Substitutions in an antibody Fv against a Porphyromonas NifU domain

The target is a nitrogen-fixing NifU domain-containing protein from Porphyromonas, possibly a single domain of it: MTDLSSRVDEITTIISSYVRPQLQAHGGDIALLRVAGEQVFVKVSGSCQACPSLSSTIREVVQETLRGELGLPTLMVTVDDSVSDELIAEALRIIRK

The starting Fv, numbered sequentially along each chain: VH: EVQLVESGGGLVQPGGSLRLSCAASGYISGSSYVHWVRQAPGKGLEWIGGIILKYGSAIFSPKFKGRFTISADTSKNTAYLQMNSLRAEDTAVYYCARDRFRLGGAYWGQGTLVTVSS VL: DIQMTQSPSSLSASVGDRVTITCRASSSVSTMLVHWYQQKPGKAPKLLIYSHTKLVSGVPSRFSGSRSGTDFTLTISSLQPEDFATYYCQQIYKYFTFGQGTKVEIK

This is the structural model for those sequences.
């Protein structure tokens, strides 16, 4: 019924343009892993422990951004910790100031 | 509803600096960019960059990175464009625009003219 | 970086004509979305179409947008006198890049 496959382009663009720059400013990064129903799975990586410019958790920022921009108030974002150590190490090398 | 007012334009000599302001009236949600866009006389629109006021991090067109910086004062609902080492080719009307992803740049200011002339 | 190339740079048409403007992206990013703007002399741009096909509320239905691969098209089905303007596409993947514009003039 609700198939977000037609909206993966929008989700990817929102993450790339509206979320990712905020995390990269603080040495973090984000990747879309998959979409299932109204659930969006992401991996947040890097050292964003001191993100004083973010007043909310990263999951909350992504979820509220996607809900607002897609008009889907029931959309849920899940941070998936199953991503390999290799991806985590690579994300740490992307730190830019 | 939402209105954007640019200010700070004027005449400046080559090599000079200028700070433009974009003041927003009305409520601004935290997930929207305030964009800076310029248009040289008789030319097309150029996106300079943008900032999400709530989060304070700017993004720039690769063309403009280095000489221009974008910042915000969230308590004043205001974004700034700092332009340094100005050149004649920076002469343009500078717009600010507020977007929402689905509505693009639906709210535009009227623009402020910057003239860089020796 | 994705560049957007508009064609034609200008065109002349009569009231009632069908007008088609194309933007071509330099890269085949399937997730790219494109907006279309109208700008009249001395005015700020006005958003017509978002996400390459969605019409902004209050914009006449003679305006439509479509995509085929890396080509994005704005169509005015029956040109009206108030449609004299310059039209811009804008892609919003990562950066927010404008095309160079297409000026529509009356014959």
């Amino acid at each position: 019924m609700t198939d977000l496959s037609s909206r993966v382009d929008e989700i990817t663009t929102i993450i790339s343009s509206y979320v990712r720059p905020q995390l990269q400013a603080h040495g973090g990064d984000i990747a879309l892993l998959r979409v299932a129903g109204e659930q969006v799975f992401v991996k947040v990586s890097g050292s964003c422990q001191a993100c004083p410019s973010l007043s909310s958790t990263i999951r909350e920022v992504v979820q509220e951004t996607l809900r607002g921009e897609l008009g889907l108030p029931t959309l849920m974002v899940t941070v998936d910790d199953s991503v390999s150590d290799e991806l985590i190490a690579e994300a740490l090398r992307i730190i830019r100031k | 509803e939402v209105q954007l007012v640019e200010s700070g334009g004027g005449l400046v000599q080559p090599g000079g600096s200028l700070r433009l302001s974009c003041a927003a009236s009305g409520y601004i949600s935290g997930s929207s960019y305030v964009h800076w866009v310029r248009q040289a006389p008789g030319k097309g629109l150029e996106w300079i960059g943008g900032i999400i006021l709530k989060y304070g991090s700017a993004i720039f067109s690769p063309k403009f990175k280095g000489r221009f910086t974008i910042s915000a004062d969230t308590s004043k609902n205001t974004a700034y464009l700092q332009m340094n080492s100005l050149r004649a080719e920076d002469t343009a009307v500078y717009y600010c625009a507020r977007d929402r992803f689905r509505l693009g740049g639906a709210y535009w200011g009227q623009g402020t003219l910057v003239t860089v002339s020796s | 970086d994705i560049q957007m190339t508009q064609s034609p740079s200008s065109l002349s048409a009569s009231v009632g004509d069908r007008v088609t403007i194309t933007c071509r992206a330099s890269s085949s990013v399937s997730t790219m979305l494109v907006h279309w703007y109208q700008q009249k002399p001395g005015k700020a741009p006005k958003l017509l179409i978002y996400s390459h096909t969605k019409l902004v509320s209050g914009v006449p239905s003679r305006f439509s947008g479509s995509r085929s691969g890396t080509d994005f098209t704005l169509t005015i089905s029956s040109l009206q006198p108030e449609d004299f303007a310059t039209y811009y596409c804008q892609q919003i993947y990562k950066y927010f890049t404008f095309g160079q514009g297409t000026k529509v003039e009356i014959k």

Every structure and binding effect here is a computer prediction, not a measurement.

1. The first candidate changes heavy-chain I to V at position 52, light-chain S to F at position 51 and light-chain Y to L at position 93. In the starting design, our first reference, I52 rests on target Y18, S51 grazes target E10, and Y93 lies against target T13 and S16. Is this a gain-of-affinity combination? No, it reduces predicted affinity, and the reference stays. No reliable binding pose emerges. Trimming two contact residues while enlarging a third may spoil the fit, but their effects cannot be separated.

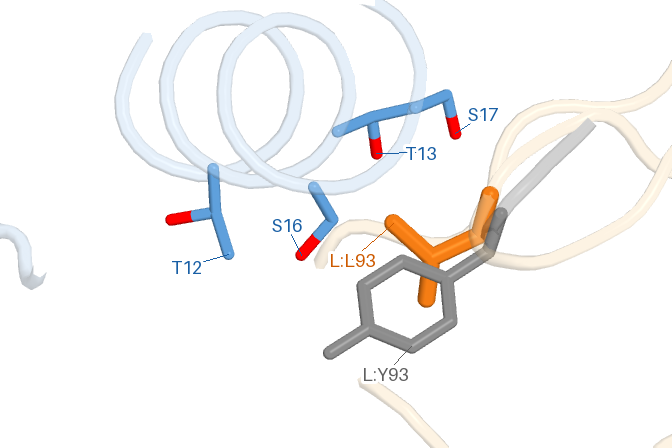
Light-chain Y to L at position 93 near target T12, T13, S16 and S17, with the old side chain gray, the new one orange and target residues blue. The close-ups each come from a single predicted structure, whose polar contacts are dashed; the text goes by what most predictions agree on, which may be fewer bonds.

2. This candidate changes heavy-chain Y to W at position 33, light-chain K to D at position 94 and light-chain Y to G at position 95. Y33 touches target Y18 and hydrogen-bonds to the target S17 backbone, K94 bonds to S17 through its own backbone, and Y95 has no lasting contact. In the model, does the complex tighten or loosen? It tightens, and this becomes the reference. The pose shifts: W33 lies against target Y18 and T65, hydrogen-bonding to T65, and heavy-chain H35 gains a hydrogen bond to Y18. D94 loses steady contact, while G95 brushes S17. The broader ring may seat better here, though the three substitutions share the credit.

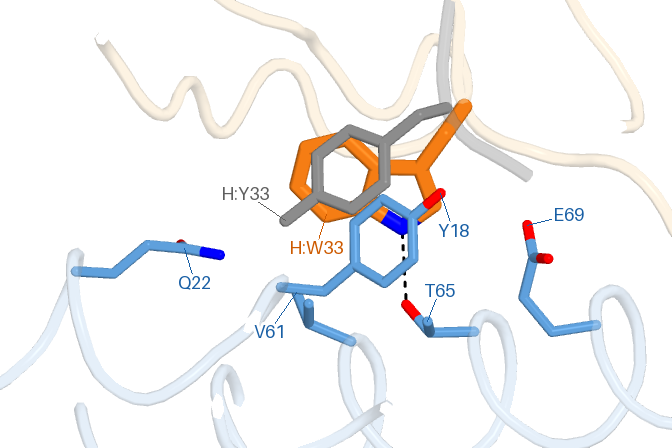
Heavy-chain Y to W at position 33, with target Y18, Q22, V61, T65 and E69.

3. Heavy-chain L103, in CDR-H3, has no stable target contact. Should L to M at position 103 be considered a downgrade? No, it is predicted to be essentially a lateral move, and the reference stays. M103 also fails to engage the target, which probably explains the indifference.

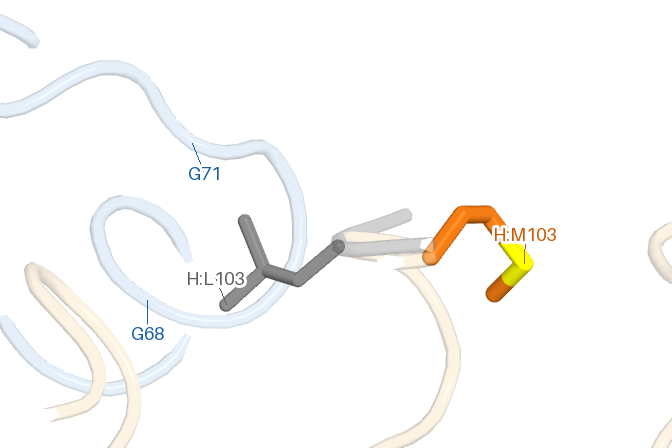
Heavy-chain L to M at position 103, with target G68 and G71.

4. The heavy chain takes S to G at position 32, I to D at position 52 and I to V at position 59. S32 skims target E64, I52 presses against it, and I59 covers target Y18, P21 and Q22. Does predicted affinity rise? No, it falls sharply, so the reference stands. The model cannot place this candidate with confidence. Charge repulsion between D52 and target E64 is plausible, but is not tested alone.

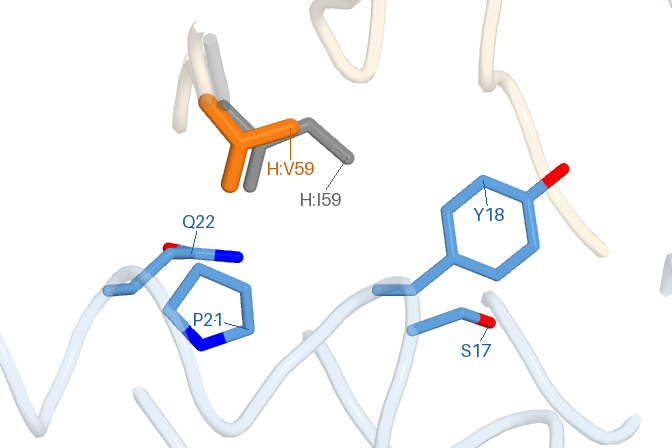
Heavy-chain I to V at position 59, with target S17, Y18, P21 and Q22.

5. Heavy-chain R102 touches target L70 and sits near the like-charged target R7. Does R to E at position 102 tighten or loosen the modelled complex? Neither; it is about the same, and R102 stays. E102 contacts target L70 and G71 and forms a backbone-to-backbone hydrogen bond with target E69. Relief from R7 may be offset by the acidic residues nearby.

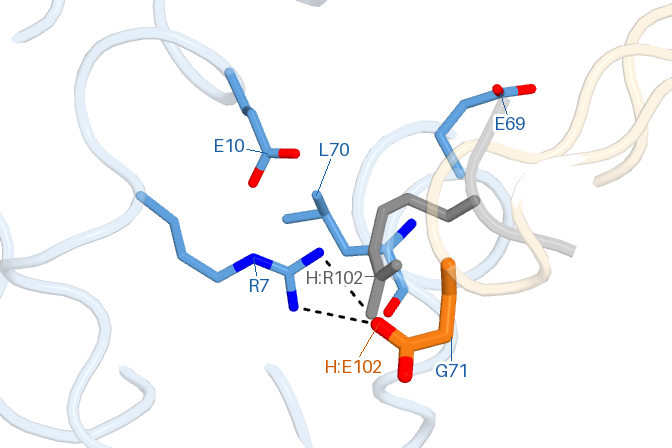
Heavy-chain R to E at position 102, with target R7, E10, E69, L70 and G71.

6. Light-chain F96, in CDR-L3, sits against target S17 and Y18. Is F to W at position 96 a downgrade? Yes, a large predicted downgrade, and F96 is kept. No dependable pose is found, suggesting that a space suited to a phenyl ring cannot take the larger indole.

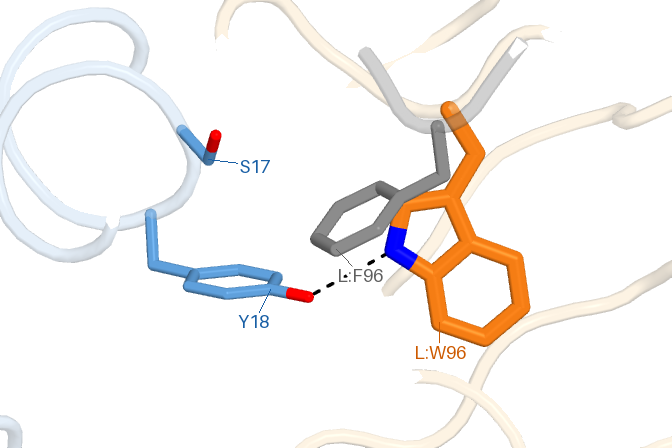
Light-chain F to W at position 96, with target S17 and Y18.

7. Heavy-chain R100, in CDR-H3, makes no persistent target contact. Is R to L at position 100 a gain-of-affinity substitution? Yes, predicted affinity improves, and this becomes the reference. The backbone of L100 hydrogen-bonds to target Y18. Since the side chain does not make that bond, leucine probably helps indirectly, perhaps by settling the loop.

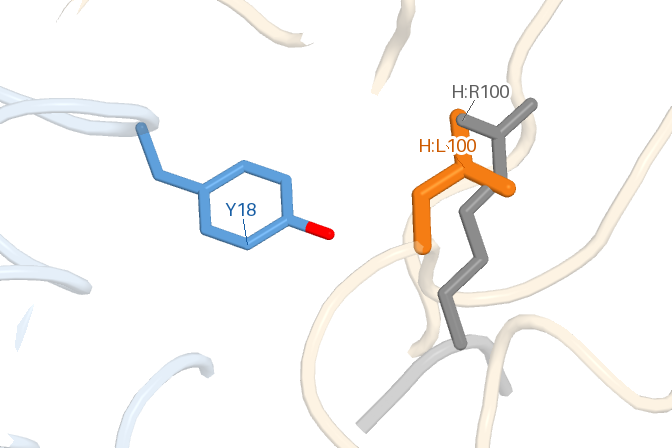
Heavy-chain R to L at position 100, with target Y18.

8. This candidate changes heavy-chain S to N at position 31, heavy-chain R to D at position 102 and light-chain I to M at position 92. S31 hydrogen-bonds to target E64, R102 now forms a salt bridge with target E10 while still near R7, and I92 leans on target T13. Does the modelled complex tighten or loosen? It loosens greatly, and the reference stays. No trustworthy pose remains. Losing the salt bridge could matter, but E was tolerated at position 102 earlier, so the other substitutions are also suspects.

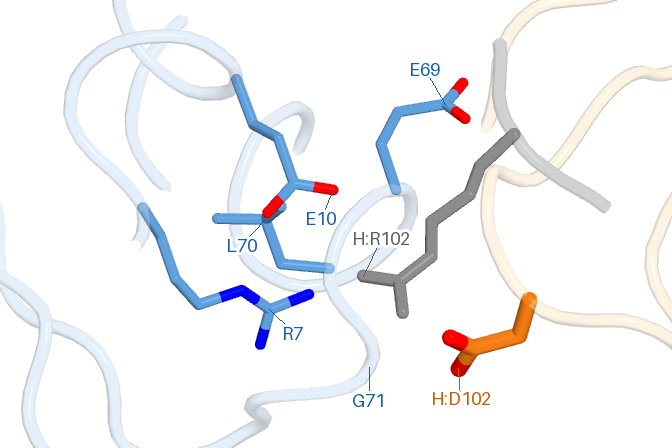
Heavy-chain R to D at position 102, with target R7, E10, E69, L70 and G71.

9. Light-chain T31, in CDR-L1, touches target D9, and its backbone hydrogen-bonds to target T13. Would T to K at position 31 count as a downgrade? No, the prediction is about level, and T31 stays. K31 keeps the backbone bond, reaches target T12 and forms a salt bridge with D9. That ion pair may barely repay the cost of displacing water and restraining a flexible lysine.

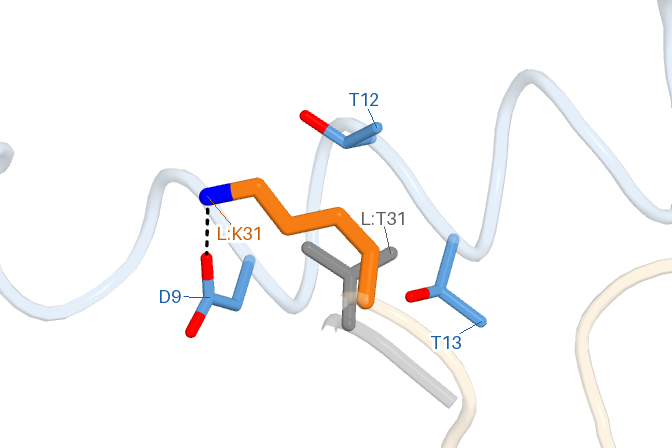
Light-chain T to K at position 31, with target D9, T12 and T13.

10. Heavy-chain D99 lies against target E69, placing two negative charges together. Is D to V at position 99 a gain-of-affinity substitution? No, it reduces predicted affinity and is dropped. V99 only grazes E69. The repulsion is gone, but a branched, nonpolar side chain may suit this polar spot or the loop's shape poorly.

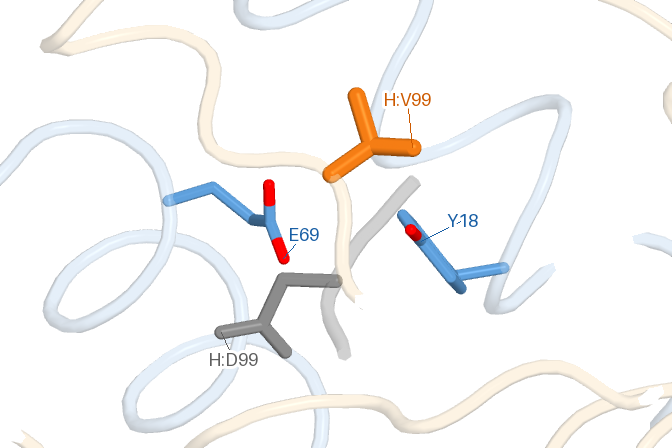
Heavy-chain D to V at position 99, with target Y18 and E69.

11. This candidate changes heavy-chain H to Y at position 35, heavy-chain D to H at position 99 and light-chain T to S at position 31. H35 touches and hydrogen-bonds to target Y18, D99 abuts target E69, and T31 meets target D9 and T13. Is the computed complex tighter or looser? It is much looser, and the reference holds. The pose becomes uncertain. Two larger side chains may crowd the area around Y18, though neither is tested separately.

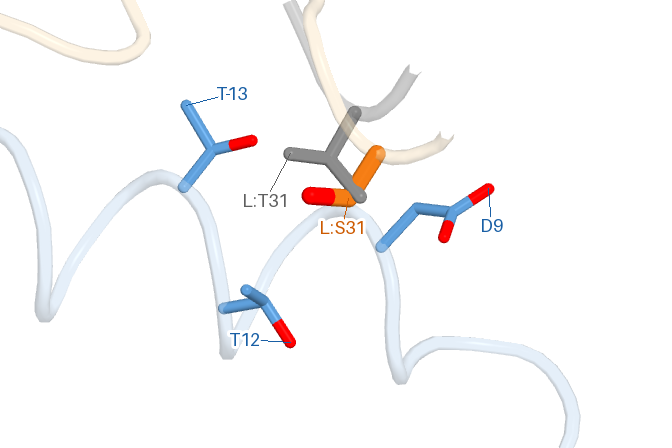
Light-chain T to S at position 31, with target D9, T12 and T13.

12. The heavy chain takes S to Y at position 32, Y to L at position 55, S to N at position 57 and A to T at position 58. S32 has no steady contact, Y55 lies along target E60, V61 and E64, S57 brushes target Q22 and V61, and A58 skims Q22. Is this candidate a downgrade? No, it is a predicted upgrade and becomes the reference. L55 keeps the same partners, and N57 rests on Q22 and hydrogen-bonds to it. Y32 stays out of contact and T58 remains marginal. The pairing of two amides is an appealing explanation, but no substitution is isolated.

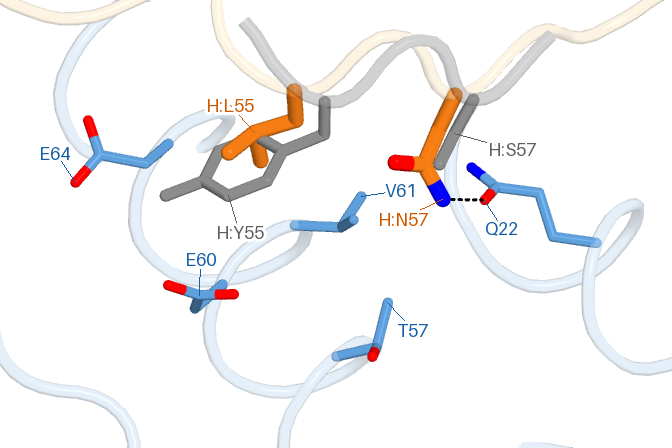
Heavy-chain Y to L at position 55 and S to N at position 57, with target Q22, T57, E60, V61 and E64.

13. Heavy-chain D99 still sits near the like-charged target E69. Is D to G at position 99 a gain-of-affinity substitution? No, predicted affinity is about unchanged, and D99 stays. G99 makes only glancing contact with E69. The acid appears dispensable, so valine's earlier cost probably reflects its own shape or greasiness.

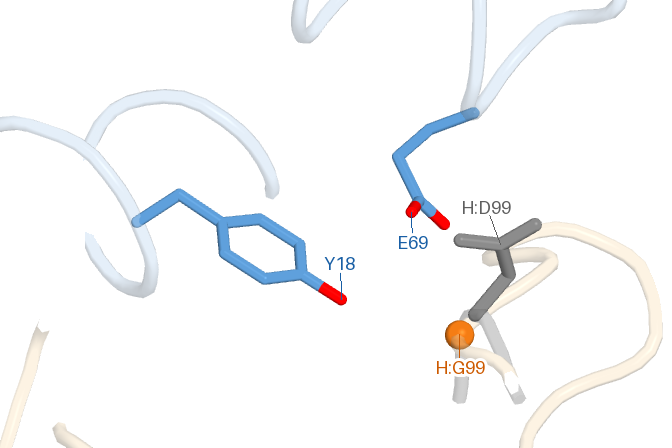
Heavy-chain D to G at position 99, with target Y18 and E69.

14. The heavy chain takes S to T at position 31, D to V at position 99 and R to K at position 102. S31 touches target E64, D99 lies near target E69, and R102 rests on E69. Does the modelled complex tighten or loosen? It loosens, and the reference stays. T31 keeps the E64 contact, V99 grazes E69, and K102 meets target L70 and G71 while bonding backbone to backbone with E69. Valine is the likeliest cause, given its earlier result alone.

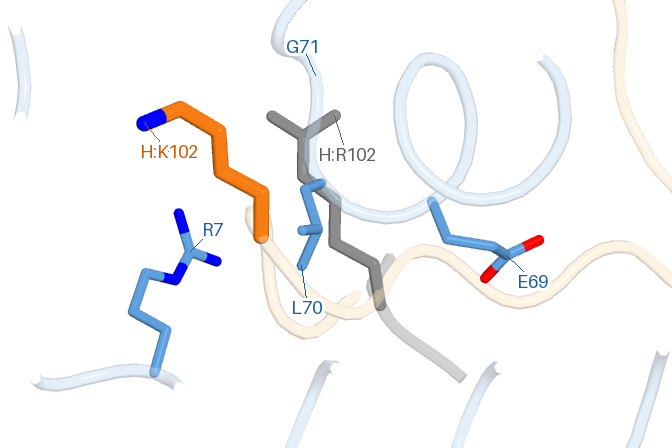
Heavy-chain R to K at position 102, with target R7, E69, L70 and G71.

15. This candidate changes heavy-chain S to T at position 31, heavy-chain R to K at position 102 and light-chain T to K at position 31. The old residues contact, respectively, target E64, target E69, and target T12 and T13. Should it be considered a downgrade? No, it is a lateral move in the prediction, leaving the reference in place. Heavy-chain T31 touches E64, the K102 backbone bonds to E69, and light-chain K31 again pairs with target D9. The two heavy-chain substitutions seem tolerable, further implicating V99 in the previous candidate.

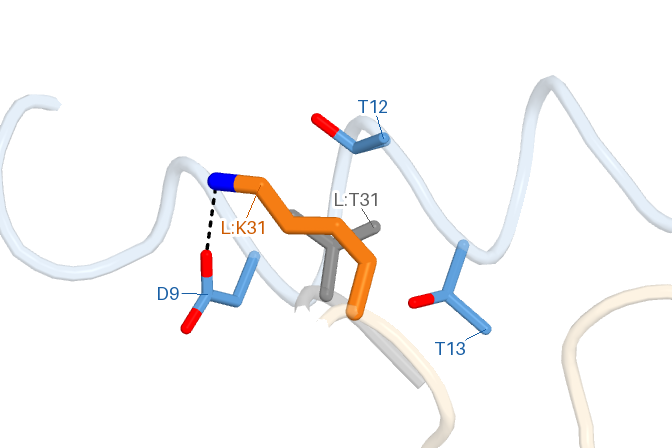
Light-chain T to K at position 31, with target D9, T12 and T13.

16. The heavy chain takes K to R at position 54, I to S at position 59 and F to Y at position 101, and the light chain takes Y to F at position 93. K54 skims target E64, I59 touches target Y18, F101 nestles among target E10, T13, I14 and E69, and Y93 contacts target S16 and S17. Is this a gain-of-affinity combination? No, predicted affinity drops steeply, and the reference stays. R54 forms a salt bridge with E64, S59 bonds to the Y18 backbone, Y101 bonds to E10, and F93 keeps its partners. However, heavy-chain H35 and N57 lose their hydrogen bonds to target Y18 and Q22. The new polar contacts may come at the expense of a better overall fit.

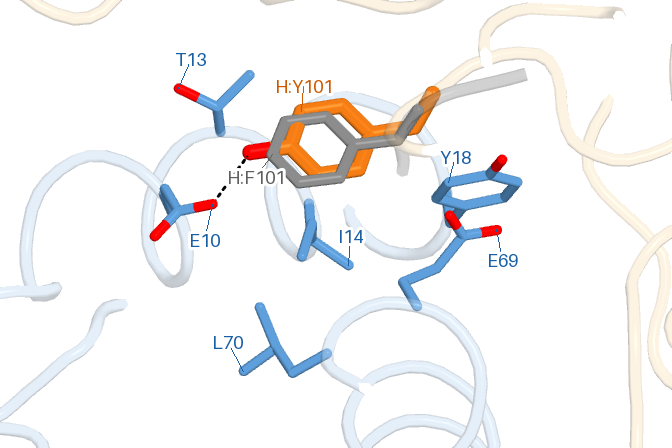
Heavy-chain F to Y at position 101, with target E10, T13, I14, Y18, E69 and L70.

The best design is candidate 12, which also carries the substitutions of candidates 2 and 7. It is predicted to be far better than the start, with moderate confidence in its interface: VH: EVQLVESGGGLVQPGGSLRLSCAASGYISGSYWVHWVRQAPGKGLEWIGGIILKLGNTIFSPKFKGRFTISADTSKNTAYLQMNSLRAEDTAVYYCARDLFRLGGAYWGQGTLVTVSS VL: DIQMTQSPSSLSASVGDRVTITCRASSSVSTMLVHWYQQKPGKAPKLLIYSHTKLVSGVPSRFSGSRSGTDFTLTISSLQPEDFATYYCQQIYDGFTFGQGTKVEIK

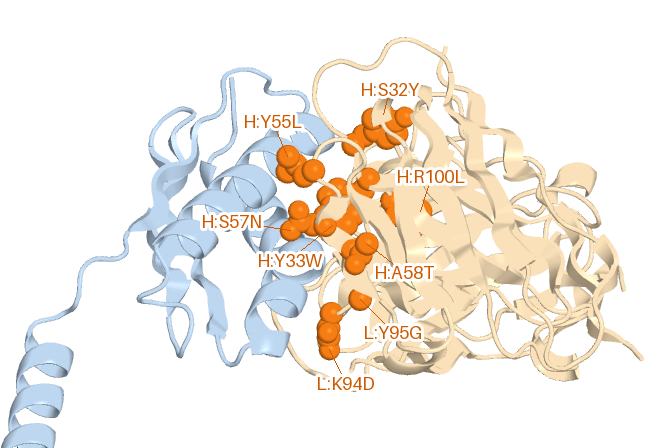
The final complex, with the target pale blue, the binder pale orange and side chains that differ from the start as orange spheres.

The predictions favor a snug, largely nonpolar cradle for target Y18, formed by heavy-chain W33, H35 and I59 and light-chain F96, with H35 supplying a hydrogen bond. Along the same helix, heavy-chain F101 covers target E10, T13 and I14, helped by light-chain L33 and I92, while the backbones of light-chain T31 and Y93 bond to target T13, S16 and S17. On the target stretch from E60 to T65, the favored design uses aliphatic heavy-chain I52 and L55 and a hydrogen bond from W33. Target Q22 is met by the amide of heavy-chain N57. Several of these preferences rest on grouped substitutions.

The clearest single-position lessons are to prefer L over R at heavy-chain 100, and to avoid W at light-chain 96 and V at heavy-chain 99. Shrinking heavy-chain I52 or I59 is also suspect, though tested only in combinations. Adding a salt bridge to target D9 or removing like charges near target R7 and E69 brings no predicted gain, so the predictions favor preserving the fit around Y18 over tuning charge.